User: The target is a putative cyclic nucleotide binding protein from Gammaproteobacteria.

Target sequence: MDSINSLAEQGFKIFCREIELRALKTKVFYPCEYLLHQGQEILELFWVESGKFTIDYTANNGRIYNLGLNVVEHHLFGEVEYLTSSPCQFNVKASEIVQTKVLPAKLMTEILQVDPSVGIWMSQALSSRYQAGMTMTMNRFLHPLIYNIAWDFQQRFIGAKPAVSFSHVYKEAERFGCSERVYSRVVNQLLDMALIEKVENQLHVKDIEALTTFLSMNQSNK

Starting minibinder sequence: GISKSDVAEFMFNQYLLVAINVLLDYPVGGESLEDVQKEAKEFMKDFRELLDDLLEEADDDDDD

Co-folded model of the target and the binder:
């Protein structure tokens, strides 16, 4: 018995069993539909097997701050608000068709009381999200914008992901928390350094070895 | 220089941390879930005001 990981696996299995036994209602969210709104009281949670969503915050001055695209597997929406007994502090929007099971908050409390390992599983899941989120935040604190954009091009090359189109510059700028002008300025710098190139209105890695060297020289960690 | 987007993302992570603390305090501290939730709720009472204040003090993201 034994390791924290084995207890978390036990808790996850118990949670999944309880979800199956209760024959919960299904709710589907379509792209741009909100799962959670700022100020919303949580009476129901949404269980998601997998999906993509964005989180944003609307400040008192009406300005919207996007926290970017989030890809999840085996996730409860509304768990933070449930645990803290507080209204939603952030907006959560589906970025694709997301199928959910609707979990009443009262039932969540019952499931937590079935076995202590359920709480251990939830703690591990939240801690993993916290670690991932802080890693991204610290990278933005510790590295200049040019490094973060260059790193993104490297990851697209390694993962064979679609090229960045100039027609979608505003979406890219939003992901990095900067204006279109600032994003374009950094892209021009990378073009001038011959690290990326423009082909048919798309941006590609020009020299992966040079790009990797550039990233290594601007990072103290391997 | 911390940007407004960095502040928002940092505060979202602090929001997650509050929830983690509820789960950790509940089984270990011998407290009821209701008691730990009451403490978390009190902490969250001013969360939005604090976030908005920090955003006003942070550097702009999208300057030219």
């Amino acid at each position: 018995m034994d390791s924290i990981n084995s207890l978390a696996e036990q808790g996850f299995k118990i949670f999944c069993r309880e979800i199956e036994l209760r024959a919960l209602k299904t709710k589907v969210f379509y792209p741009c539909e909100y799962l959670l709104h700022q100020g919303q009281e949580i009476l129901e949670l949404f269980w998601v097997e997998s999906g993509k969503f964005t989180i944003d915050y609307t400040a008192n001055n009406g300005r919207i701050y996007n926290l970017g695209l989030n890809v999840v597997e085996h996730h409860l929406f509304g768990e933070v608000e449930y645990l803290t007994s507080s209204p939603c502090q952030f907006n959560v929007k589906a970025s694709e068709i997301v199928q959910t099971k609707v979990l009443p908050a009262k039932l969540m409390t019952e499931i937590l009381q079935v076995d202590p390992s359920v709480g251990i599983w939830m703690s591990q899941a939240l801690s993993s999200r916290y670690q991932a989120g802080m890693t991204m935040t610290m990278n933005r604190f510790l590295h200049p914008l040019i490094y973060n954009i260059a790193w993104d091009f490297q990851q697209r090359f390694i993962g064979a992901k679609p090229a960045v189109s100039f027609s979608h510059v505003y979406k890219e700028a939003e992901r990095f928390g900067c204006s279109e002008r600032v994003y374009s300025r950094v892209v021009n710098q990378l073009l001038d350094m011959a690290l990326i190139e423009k082909v048919e209105n798309q941006l590609h890695v020009k020299d992966i070895e040079a790009l990797t060297t550039f990233l290594s020289m601007n990072q103290s960690n391997k | 220089g911390i940007s407004k987007s960095d502040v928002a993302e940092f505060m979202f992570n602090q929001y997650l941390l509050v929830a983690i603390n509820v789960l950790l305090d509940y089984p270990v501290g011998g407290e009821s879930l209701e008691d730990v939730q009451k403490e978390a709720k009190e902490f969250m009472k001013d969360f939005r005001e604090l976030l908005d204040d920090l955003l006003e003090e942070a550097d702009d993201d999208d300057d030219d």

Model: All structures and outcomes here are computed predictions, untested by experiment.

User: With the starting design as the template, is predicted binding better after D62N and D64E, or not?

Model: Not better; about the same, so the template stays. In the binder's tail, D62 only grazes the target and D64 forms a salt bridge with target R181. Neither replacement holds a steady contact, which suggests that the bridge contributes little.

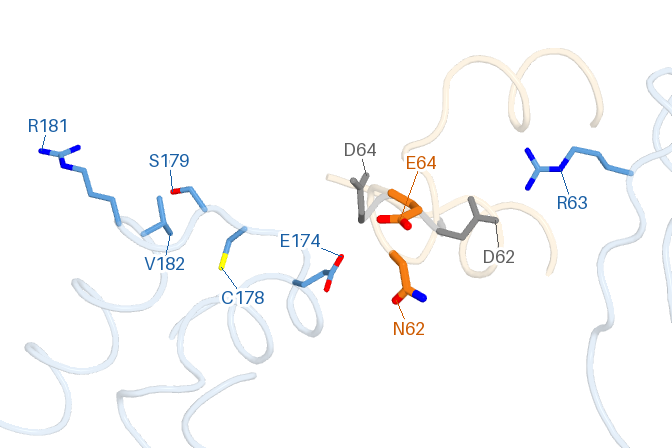
D62N and D64E near target C178, S179 and R181, with old side chains gray, new ones orange and target residues blue. Each close-up shows one of several predicted models, with close polar atoms joined by dashes; a bond that most other predictions lack is treated as absent in the text.

User: Sort L55Y with D64E into one of three bins: stronger binder, weaker binder, or no change.

Model: Weaker binder, by prediction, and the template stays. L55, on the binder's second helix, packs against target Y57 and Y65, but this candidate has no reliable pose. Since D64E was tolerated in the previous pair, the likelier culprit is tyrosine's bulk at 55.

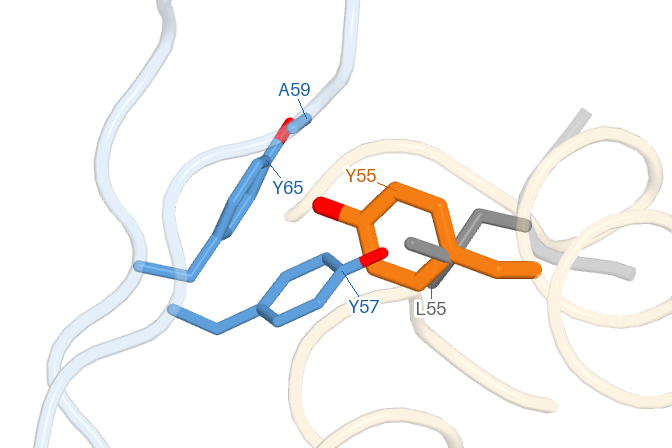
L55Y with target Y57, A59 and Y65.

User: What is your verdict on F10S with Y15H: a help, a hindrance, or neither?

Model: A predicted hindrance, so both are dropped. On the binder's first helix, F10 lies against target M134, while Y15 touches target V80, Q89 and F90 and hydrogen-bonds to E81. The candidate cannot be placed with confidence. Both substitutions shrink an aromatic side chain, and either could be responsible.

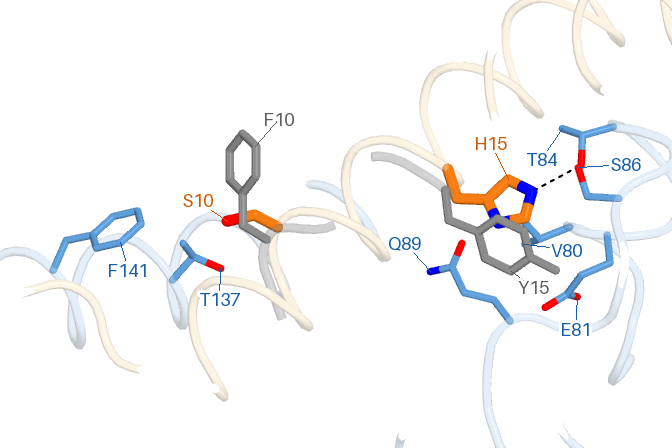
Y15H and F10S with target V80, E81, Q89, T137 and F141.

User: Do Y15R, K41R and L51A improve binding, or not?

Model: Predicted binding is about level, and the template stays. Binder R15 keeps target V80 and F90 and replaces the hydrogen bond to E81 with a salt bridge. Binder R41 retains the backbone hydrogen bond to target T84, adding a salt bridge to target E41 and a hydrogen bond to the S85 backbone. However, A51 hardly reaches target Y57, where leucine packed against both Y57 and F90. Gains and losses may cancel.

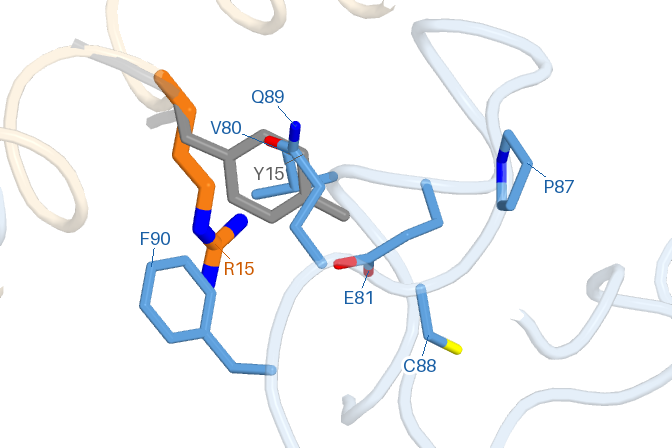
Y15R with target V80, E81, Q89 and F90.

User: Which bin for S5Q, Y15R and K41R: stronger, weaker, or no change?

Model: Stronger, as modelled, and this becomes the template. Binder S5 only brushed the target, whereas the longer Q5 hydrogen-bonds to the backbone of target N66. Binder R41 again reaches target E41 and S85, and R15 packs against target V80 and F90, though without the E81 bridge. Compared with the previous candidate, this one both gains Q5 and keeps L51, so no single substitution earns the credit.

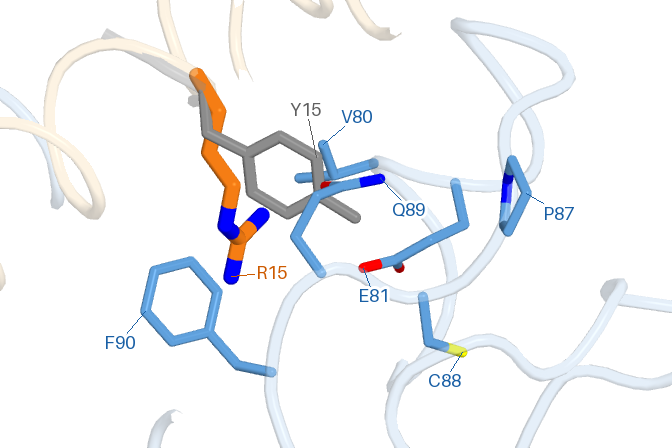
Y15R with target V80, E81 and F90.

User: Is L51F a help, a hindrance, or neither?

Model: Neither, really, in the predictions, so L51 stays. In this template the leucine touches target Y57, and phenylalanine reaches F90 as well. A ring suits those aromatic neighbours, but the extra contact brings no evident benefit.

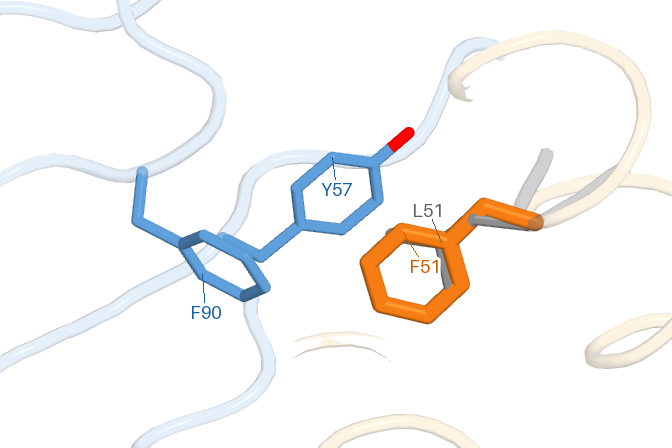
L51F with target Y57 and F90.

User: Is binding better after K4N and D52E, or not?

Model: Better, yes, by prediction, and both enter the template. Binder K4 sat near the likewise positive target R63. Neutral N4 removes that pairing and hydrogen-bonds to target Y65. Binder E52 keeps aspartate's hydrogen bond to target Y57, now bonds to the backbone of N60, and packs against A59. Salt bridges also appear from binder R15 to target E81 and from binder D59 to target R63. Relieved repulsion and longer reach are both plausible causes.

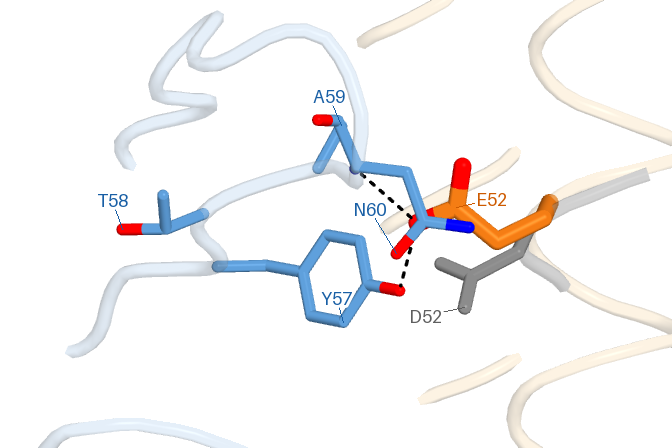
D52E with target Y57, A59 and N60.

User: How would you sort I2Y, F47V and L51W: stronger, weaker, or unchanged?

Model: Weaker in the predictions, so the template stands. Binder I2 rested against target F141, and binder F47 against target Q89 and F90, but neither replacement makes steady contact. Binder W51 leaves target Y57 for Q89. Lost hydrophobic packing probably matters, though the blame cannot be divided.

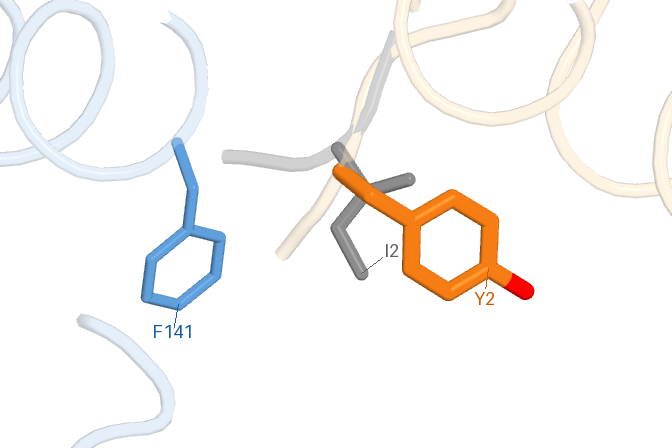
I2Y with target F141.

User: And your verdict on L23Q: help, hindrance, or neither?

Model: A large predicted hindrance, and it is discarded. L23, on the binder's first helix, nestles against target L83, M122 and S123. With glutamine, no trustworthy pose emerges. A polar amide probably pays to shed water in this largely greasy site and gets little back.

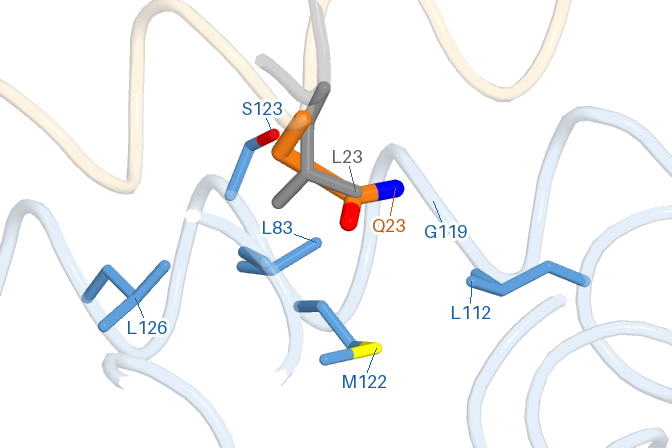
L23Q with target L83, M122 and S123.

User: Does binding improve with F12K and R15Y, or not?

Model: It does not. The prediction is worse, and the template stays. Binder F12 covers target I55, L67 and F90, whereas lysine loses I55 and brings a charge to a hydrophobic patch. Restoring binder Y15 keeps target F90 and adds Q89, but gives up V80 and the E81 salt bridge. Either change could account for the decline.

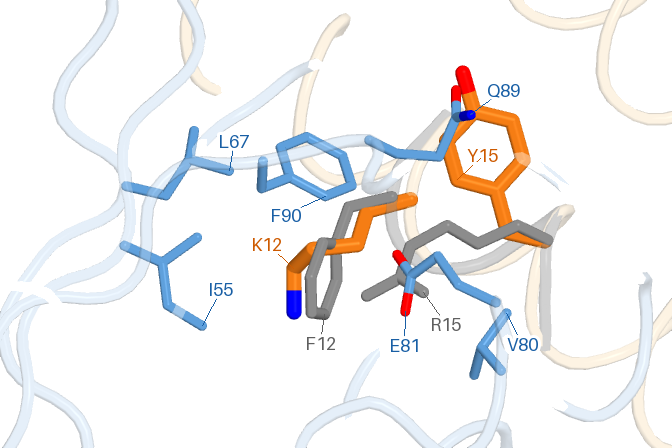
R15Y and F12K with target I55, L67, V80, E81 and F90.

User: Stronger, weaker, or no change for I2V with M44R?

Model: Much weaker, as computed, so neither is kept. Binder V2 still touches target F141. On the second helix, M44 packed against target T84, S86 and Q89, and arginine adds hydrogen bonds to T84 and Q89. Elsewhere, binder D6 loses its salt bridge to target R140, and binder N13 its packing against target Y130. Confining a charge at 44 may be costly, but the contacts do not clearly explain so large a drop.

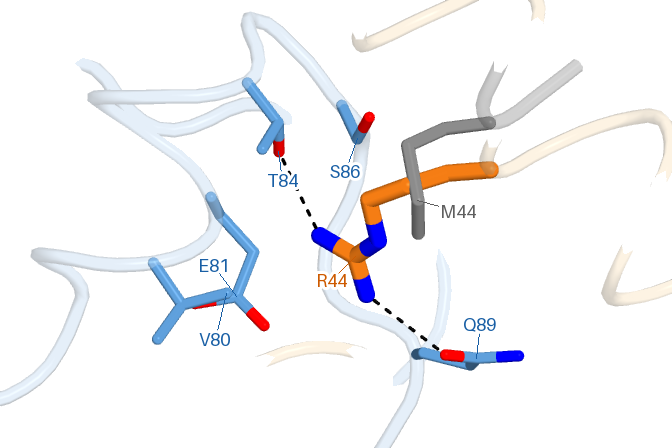
M44R with target T84, S86 and Q89.

User: Would L23K help, hinder, or do neither?

Model: It is predicted to hinder greatly, so L23 stays. Leucine's fit against target L83, M122 and S123 gives way to an uncertain pose. Both a neutral polar side chain and a charged one fare badly here, suggesting that the site needs a hydrophobic one.

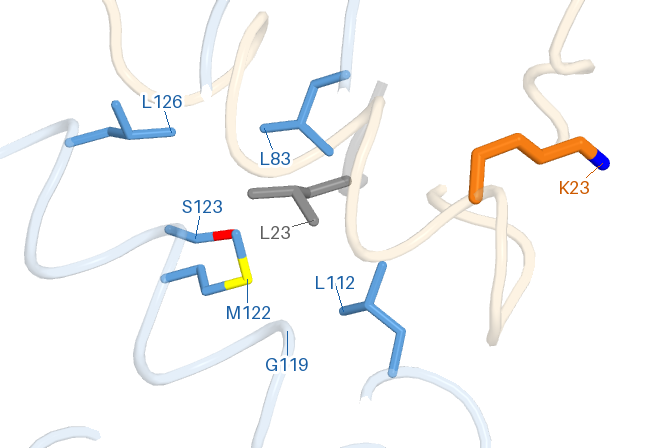
L23K laid onto the template's pose, with target L83, M122 and S123.

User: Is binding better after P27L, or not?

Model: Far better, by prediction, and this is the new template. P27, on the binder's first helix, had no stable contact. Leucine packs against target P116, G119 and I120, extending the hydrophobic contact beyond binder L23. Glycine's lack of a side chain probably leaves room for it, and removing proline may also steady the helix. The gain comes even though binder I2 loses target F141.

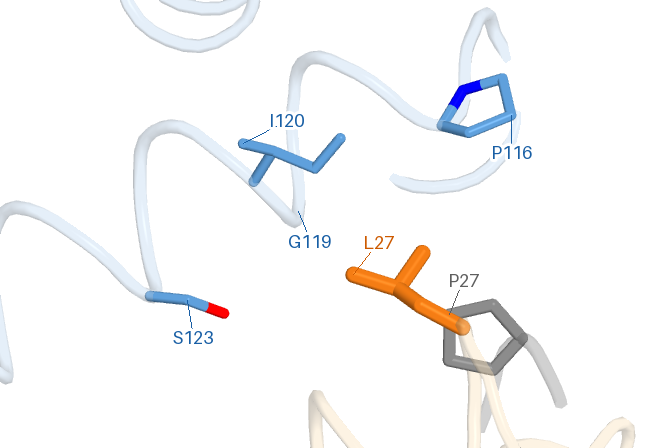
P27L with target P116, G119 and I120.

User: Where do M11F, F12H and L16D fall: stronger, weaker, or no change?

Model: No real change is predicted, and the template stays. Binder M11 had no steady contact, and F11 merely skims target F90. Binder H12 keeps phenylalanine's contacts with target I55, L67 and F90. Binder L16 packed against target R129 and Y130, while D16 touches L126 and Y130 and forms a salt bridge with R129. That bridge may offset the loss of a hydrophobic side chain.

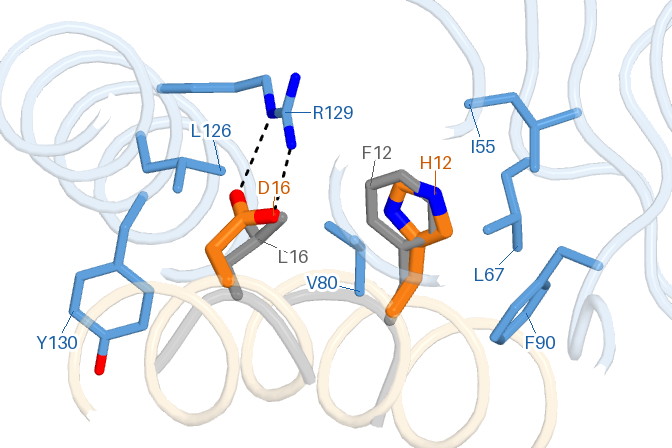
L16D and F12H with target I55, L67, F90, R129 and Y130.

User: What about A40G: a help, a hindrance, or neither?

Model: Neither, as modelled, so A40 stays. Its methyl group, on the binder's second helix, rests against target T84, which glycine scarcely touches. That small contact seems dispensable.

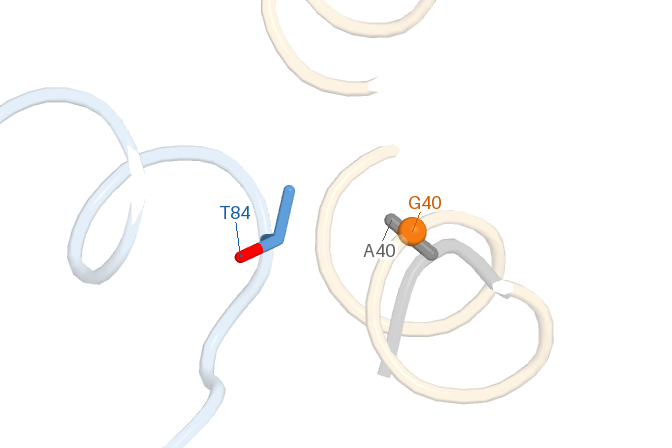
A40G with target T84.

User: Which design is best overall?

Model: The template carrying K4N, S5Q, Y15R, P27L, K41R and D52E. It has a confidently modelled interface and is predicted to bind far better than the starting design.

Final sequence: GISNQDVAEFMFNQRLLVAINVLLDYLVGGESLEDVQKEAREFMKDFRELLEDLLEEADDDDDD

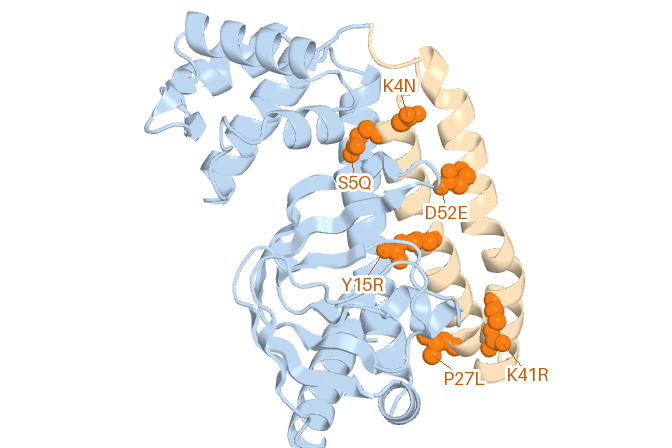
The final complex, with the target pale blue, the binder pale orange and side chains that differ from the start as orange spheres.

User: What does this target want from a binder?

Model: The predictions favor hydrophobic side chains along the binder's first helix, above all L23 against target L83 and M122, and L27 against target P116, G119 and I120. Those two have the clearest support from single substitutions. A ring at binder 12 appears to suit target I55, L67 and F90. On the second helix, the favored design keeps M44 against target T84, S86 and Q89, leucine at 51 (or equally phenylalanine) against target Y57, and L55 against target Y57 and Y65.

Around these, the predictions favor polar partners, though the substitutions were only tried in groups: binder N4 for target Y65, Q5 for the target's N66 backbone, R15 for target E81, R41 for the target's S85 backbone, and E52 for target Y57 and N60. The binder's tail and position 40 look tolerant.

The predictions argue most firmly against polar or charged residues at binder 23 and proline at 27. More tentatively, they disfavor lysine at 4 or 12, arginine at 44, tyrosine at 55, and combinations that strip away aromatic packing.